Variants of a nanobody against a Solirubrobacter methyltransferase family protein

The target was a methyltransferase family protein from Solirubrobacter.

Target sequence: MTAIAALPADALYGRLLASAAQHLDGSGPAPRARIRGADGVSAELPLDRWLAPADATDDAILADVQAPVLDMGCGPGRHLARLRELGKHGLGVDLSPVAVAFARERGATAISGSLWDEVPGRYRTILLLDGNIGIGGAPVLLLKRAVELLAPDGVIVVETDAAGVPTRRVRVRIEAPDMVSEWFRWARVGADDAALIAGRAGLRVRDRRELSGRTFVTLGRRP

Starting nanobody, numbered sequentially along the chain: QVQLVESGGALVQPGGSLRLSCAASGRTNPILFVRWYRQAPGKEREWVAYIIFSISYILYEDSVKGRFTISRDDARNTVYLQMNSLKPEDTAVYYCAALAYISGRFRFYWGQGTQVTVSS

Folding the sequences together gives this model.
């Protein structure tokens, strides 16, 4: 008798990345995995997109940022690889050693660990893309951490959910056909709440862009 | 350019053992991801086992689990597949493939294969 194994989220995420990579040559079925909230809402985990090159929307955002760049929750390094092609130095941080291994294979500099532990340097741009503002379920605390790593003239680029989408904290887990992760804290941050959340972290919204159905806000320090 | 050469294939009796090697050249960095495949005559190519070396993450196909073991020698940039308790159904050409990031994308690179035959 075998119960569905519950793994730490970063461990299951790493296994899923490795599984998705097996299918890059077209052999076998692609892995299907979802992020499920305790509220019943779920979405497909976009493993293939994270292993693919940066798309045109990513290019538009990354072309305008100033190095050095910190990618908080860098995953397998999609954004870092593009930054490297643009001649922009960056560092990635991700809990998943598997994700960091993929990022390093792309030529990126990345460390495996908690973004709350020692991170070297100060950054003119900090990225919280692909919903990473939701890490830990505490967006204000995460932005305060980013401010600690931010250069005096630096900005934080945050990808939010669209205007009209409510901000909320949820417990989520990763679900695959034969495996699930332990529940972990996450937050979904809607664009309408960006100014309030930024203000609580000593930041202000400098700019907002909507590109191909994705929403990005640029945050800077308050005087 | 990454090149892979498999070796160690042989004729062996049922119950026997073999160790296959997959030697990589054309790069200085350790191989991120190695996957073993096999293809029996008239059958589709099937995966056997894979490993991500930086975290020692290994997965085996169910039919070989407990009988096959992956290991490596970083000094020689070589991955091994130790095959124990071999059965006639393990007869196949065995290939290794490695994942590399080349020209802006992840790609698999394949070796030429090595023949394993299990019969009395």

All structures and outcomes here were computed rather than measured, with the effect of each sequence change inferred from a model's assessment of the predicted interface.

The first mutant changed the binder's arginine 27 to glycine in CDR1 and isoleucine 52 to methionine in CDR2. It was a poorer predicted binder than the starting design, which remained the template, the best design so far. Arg27 had formed a salt bridge with target Glu105, and Ile52 had rested against target Ala18 and Val98. The mutant could not be placed reliably, so either lost charge pairing or disturbed packing may have been responsible.

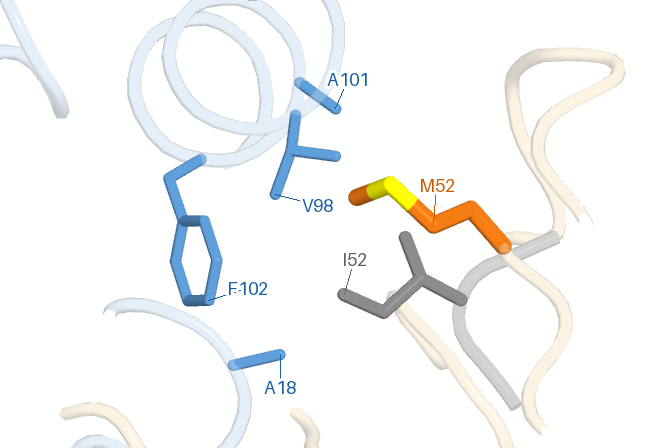
Isoleucine 52 to methionine near target Ala18 and Val98, with the old side chain gray, the new one orange and target residues blue. Each close-up shows one of several predicted models, with close polar atoms joined by dashes; the text goes by what most predictions agree on, which may be fewer bonds.

Changing serine 54 to glutamate in CDR2 and tyrosine 101 to lysine in CDR3 gave a far poorer predicted binder. Ser54 had only grazed the target, whereas Tyr101 had lain against target Glu105 and Arg106 and made a backbone hydrogen bond to Glu105. Lysine would bring positive charge near that arginine, but with no dependable pose and two replacements, the cause stayed uncertain.

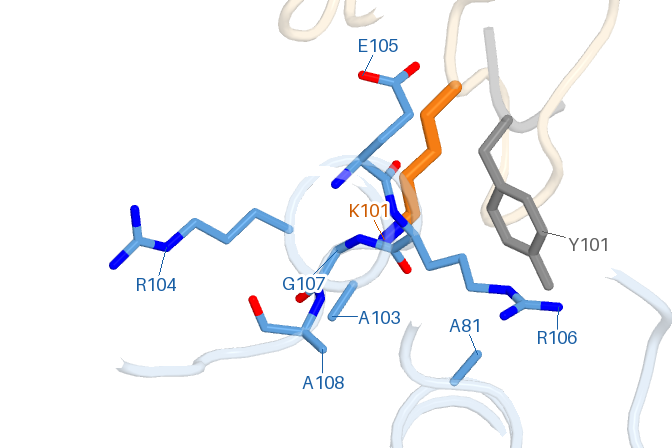
Tyrosine 101 to lysine, overlaid on the template's pose, near target Glu105 and Arg106.

With phenylalanine 108 changed to valine in CDR3, the next mutant scored far above the template and took its place. Phe108 had touched target Ala21, Gln22 and Asp25, while valine reached only Asp25. Elsewhere, binder Phe33 gained target Ala101 and Glu105, and binder Tyr57 gained Val98, although binder Leu32 and Tyr50 lost some packing. The smaller side chain may have let the nanobody settle differently against the target's helices.

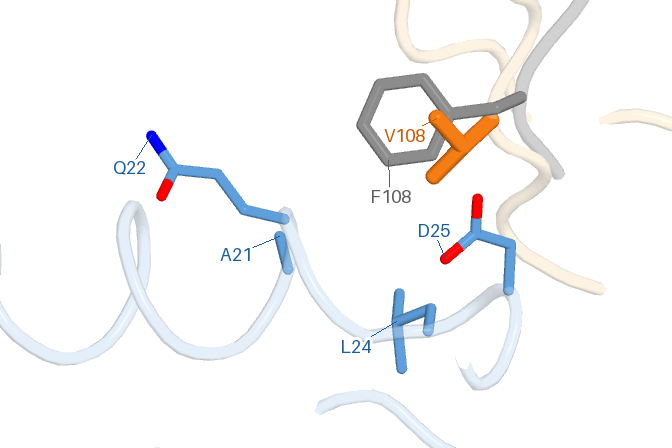
Phenylalanine 108 to valine beside target Ala21, Gln22 and Asp25.

Two CDR2 replacements, serine 54 to methionine and leucine 59 to glutamine, scored far below the new template. Met54 reached target Arg104, and Gln59 hydrogen bonded to target Arg15, against which leucine had packed. These contacts did not explain the drop, though an exposed hydrogen bond competes with water and may not repay lost nonpolar packing.

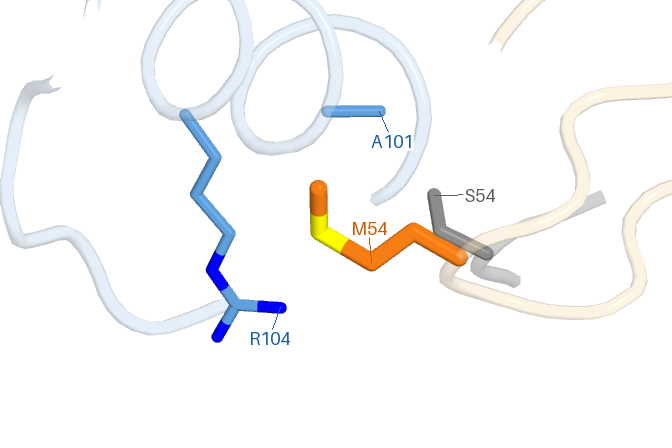
Serine 54 to methionine near target Ala101 and Arg104.

Arginine 35 to threonine in CDR1, paired with tyrosine 57 to glutamate in CDR2, made a much poorer predicted binder. Thr35 kept the contact with target Gln22 and added a hydrogen bond, but Glu57 gave up the tyrosine's packing against target Val98. A carboxylate is a poor partner for valine, which may have contributed, although neither replacement was tested alone.

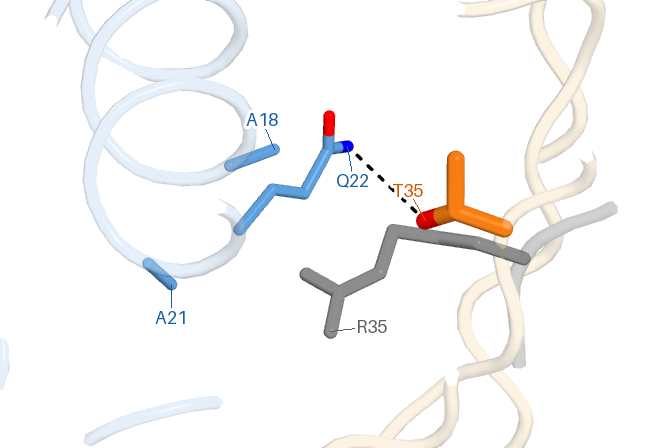
Arginine 35 to threonine beside target Ala18, Ala21 and Gln22.

The mutant carrying serine 56 to glycine and tyrosine 57 to aspartate, both in CDR2, scored below the template. Position 56 made no lasting target contact in either form, and Asp57 only brushed target Val98. This again suggested that an acid substituted poorly for the ring, though glycine could also have loosened the loop.

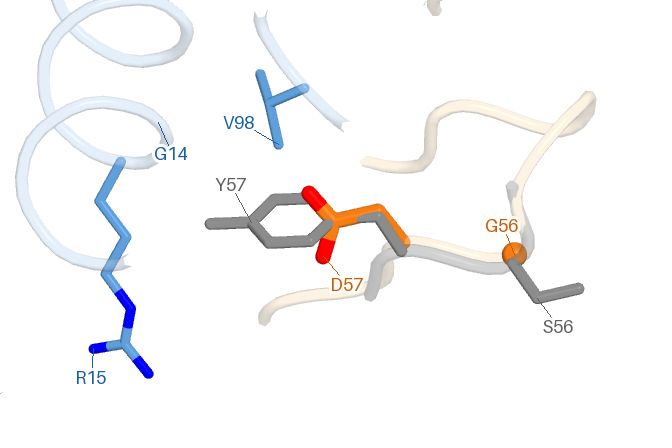
Serine 56 to glycine and tyrosine 57 to aspartate near target Arg15 and Val98.

Changing tyrosine 57 to phenylalanine left the prediction about level, and the template kept its tyrosine. Phe57 still lay against target Val98 and also reached Arg15 and Ala18. The hydroxyl therefore seemed dispensable, and the extra contacts brought no clear benefit.

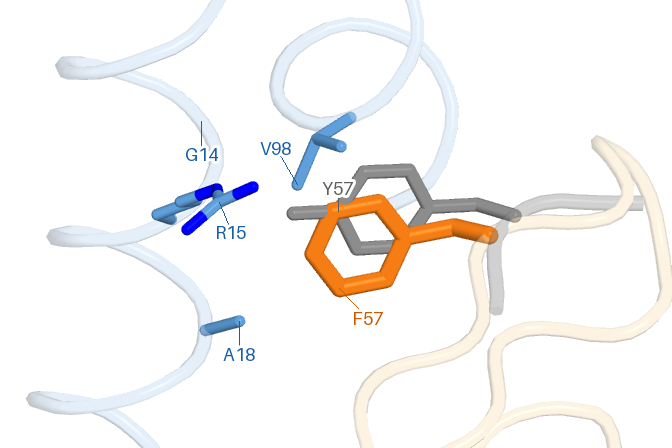
Tyrosine 57 to phenylalanine among target Arg15, Ala18 and Val98.

In CDR1, leucine 32 to phenylalanine together with arginine 35 to asparagine produced a better predicted binder, and both were carried forward. Leu32 had made no stable contact in the template, whereas Phe32 lay across target Ala101, Phe102 and Glu105. Asn35 kept the contact with target Gln22 and added a hydrogen bond, as two amides readily can. Binder Phe33 meanwhile moved from target Ala101 and Glu105 to Ala18, Ala21 and Gln22, so the neighboring rings covered separate helices.

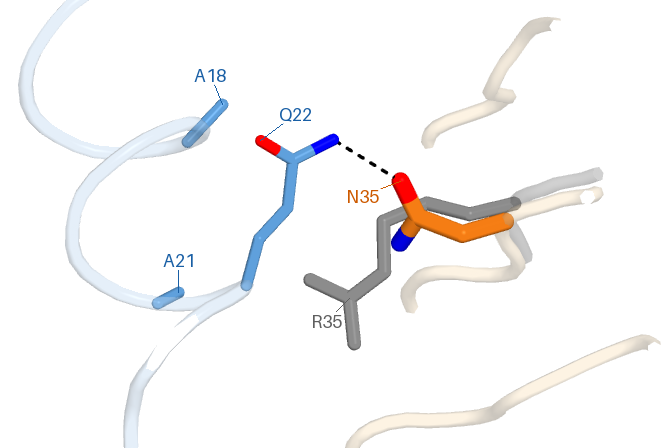
Arginine 35 to asparagine beside target Ala18, Ala21 and Gln22.

Phenylalanine 33 to methionine, in CDR1, scored below this template. Of the ring's target partners, methionine kept Ala18 but lost Ala21 and Gln22. Binder Tyr101 also lost its backbone hydrogen bond, while framework residues Tyr37 and Trp47 picked up contacts. A flexible chain may have held the binder's orientation less well than a broad, rigid ring.

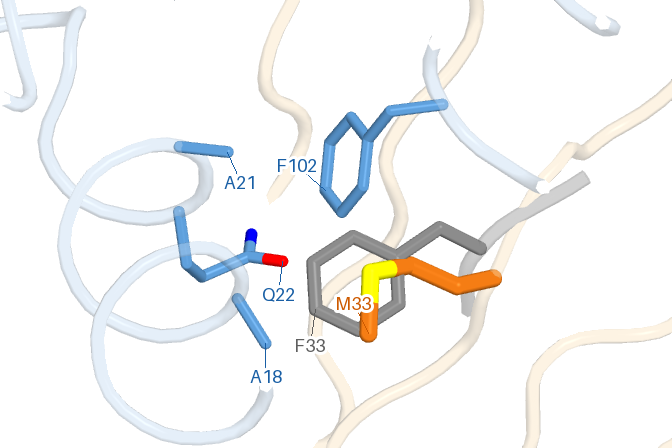
Phenylalanine 33 to methionine near target Ala18, Ala21 and Gln22.

When phenylalanine 33 went to valine and tyrosine 101 to leucine, the result was a far poorer predicted binder. Val33 had no persistent contact with the target. Leu101 still touched target Glu105 and Arg106 but lacked the backbone hydrogen bond. Valine was probably too short to stand in for the ring, although the two effects could not be separated.

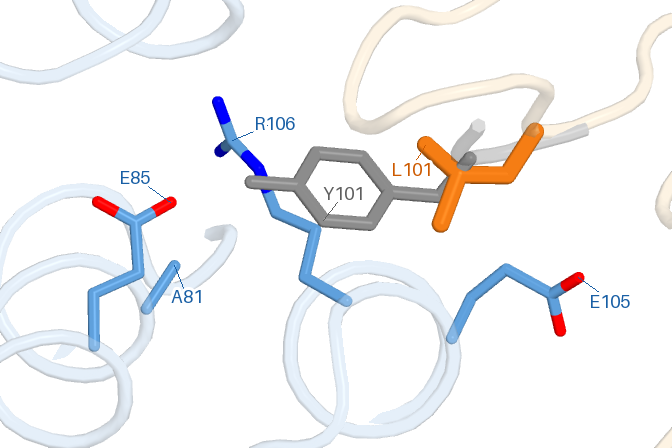
Tyrosine 101 to leucine near target Glu105 and Arg106.

Returning phenylalanine 32 to leucine put the mutant far below the template. Phe32 had covered target Ala101, Phe102 and Glu105, and with leucine the model found no trustworthy pose. Since Asn35 was still present, the earlier paired gain apparently depended on replacing Leu32.

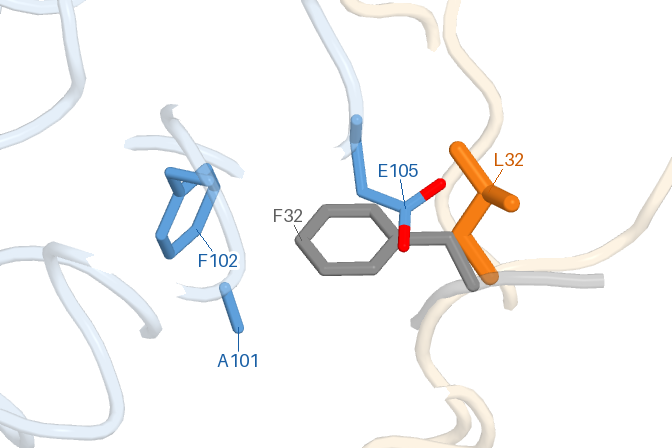
Phenylalanine 32 to leucine beside target Ala101, Phe102 and Glu105.

Phenylalanine 33 to methionine, now joined by arginine 105 to lysine in CDR3, gave a poorer predicted binder. Met33 again kept only target Ala18, and Lys105 lost the arginine's contact with target Pro53. The outcome and the wider shifts resembled those of Met33 alone, suggesting that lysine made little further difference.

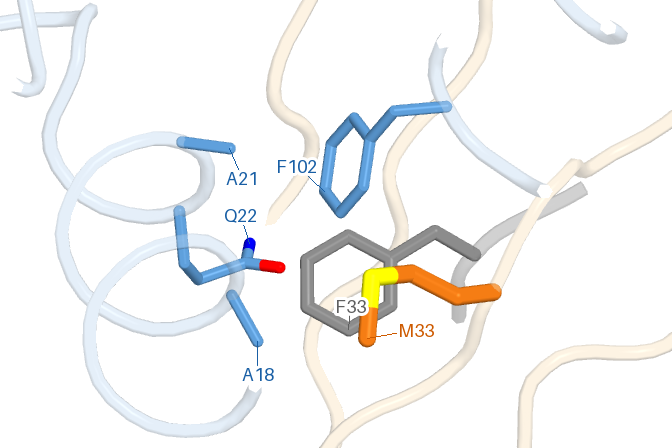
Phenylalanine 33 to methionine with target Ala18, Ala21, Gln22 and Phe102.

A mutant combining phenylalanine 32 to asparagine with arginine 105 to tyrosine scored above the template and succeeded it. Asn32 only skimmed target Glu105, but binder Phe33 left target Ala18, Ala21 and Gln22 and returned to Ala101 and Glu105. Binder Tyr105 rested on target Pro53, as arginine had. Aromatic rings often stack well on proline, and Phe33 may have covered for the missing Phe32, but neither replacement could be credited alone. A ring at position 32 was evidently not required in this setting.

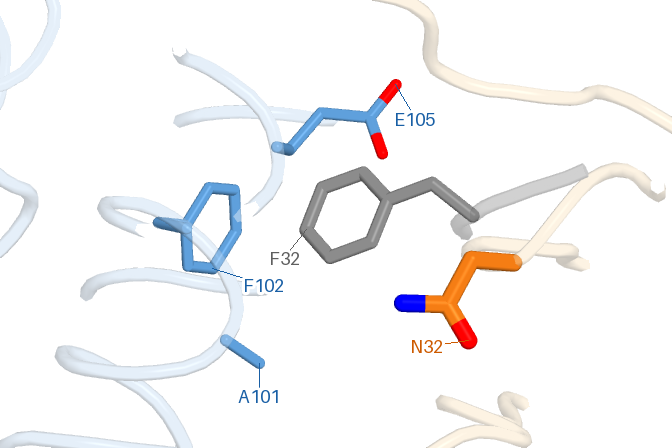
Phenylalanine 32 to asparagine beside target Ala101, Phe102 and Glu105.

Asparagine 35 to phenylalanine in CDR1, with phenylalanine 106 to arginine in CDR3, scored far below the template. Phe35 still touched target Gln22. Binder Phe106 had nestled among target Leu24, Leu51, Phe102, Glu105 and Arg106, of which the arginine retained only Leu24, and binder Arg27 lost its salt bridge. A positive charge probably suited this largely nonpolar pocket poorly, though added bulk at position 35 may also have mattered.

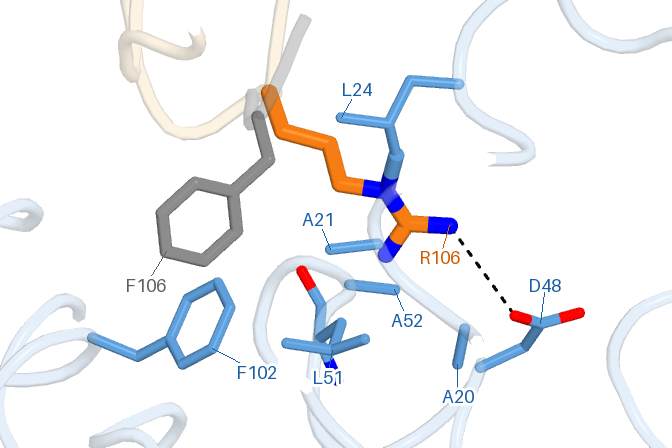
Phenylalanine 106 to arginine among target Leu24, Leu51 and Phe102.

Changing tyrosine 105 to asparagine and phenylalanine 106 to leucine, both in CDR3, yielded a much poorer predicted binder. Asn105 scarcely reached target Pro53. Leu106 touched target Ala21 and Leu24 but missed the rest of the pocket, and binder Leu99 lost target Phe102. Nonpolar character alone may have been insufficient at position 106, although the loss of the neighboring ring confounded the comparison.

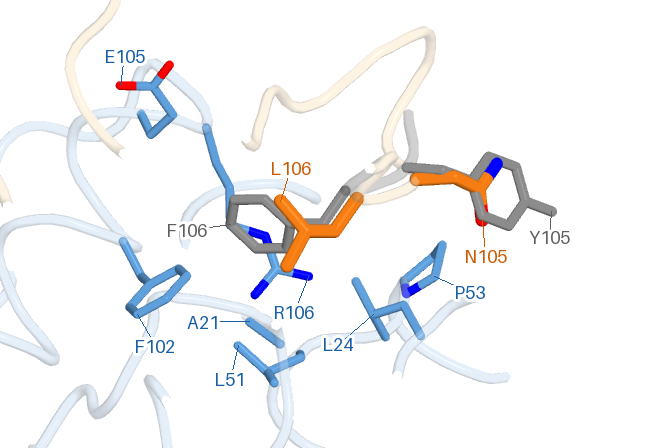
Tyrosine 105 to asparagine and phenylalanine 106 to leucine near target Leu24, Pro53 and Phe102.

The best design overall carried Asn32, Asn35, Tyr105 and Val108, and was a far better predicted binder than the start, with a confidently modelled interface.

Final sequence: QVQLVESGGALVQPGGSLRLSCAASGRTNPINFVNWYRQAPGKEREWVAYIIFSISYILYEDSVKGRFTISRDDARNTVYLQMNSLKPEDTAVYYCAALAYISGYFRVYWGQGTQVTVSS

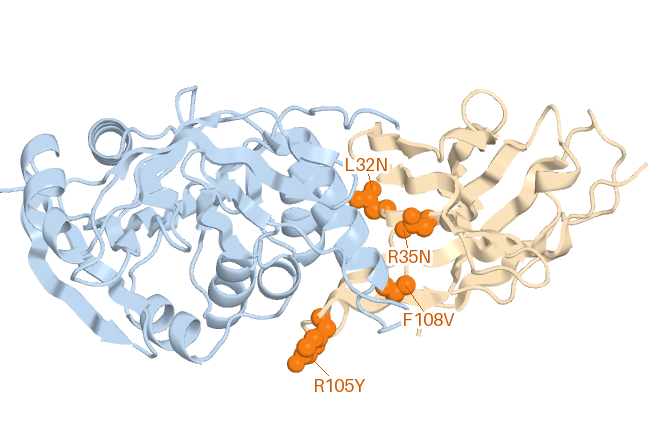
The whole final complex, with the target pale blue, the binder pale orange and the side chains that differ from the start as orange spheres.

For this target, the predictions favored aromatic side chains around the helix bearing target Ala101, Phe102 and Glu105. Binder Phe33 lay against that helix, Phe106 filled the pocket between it and target Leu24 and Leu51, and Tyr101 supplied packing and a backbone hydrogen bond. Binder Arg27 offered a positive partner for target Glu105. In CDR2, Ile52, Ile55 and either tyrosine or phenylalanine at 57 covered target Val98. The clearest single gain came from a small nonpolar valine at binder position 108, beside target Asp25. Binder Asn35 near target Gln22, Tyr105 on target Pro53, and Asn32 were favored only as parts of paired replacements.

The predictions argued against methionine at binder position 33, phenylalanine at 108, and leucine at 32 alongside Asn35. With less certainty, because the replacements came in pairs, they also disfavored acids at 57 and removal of the rings at 101 and 106.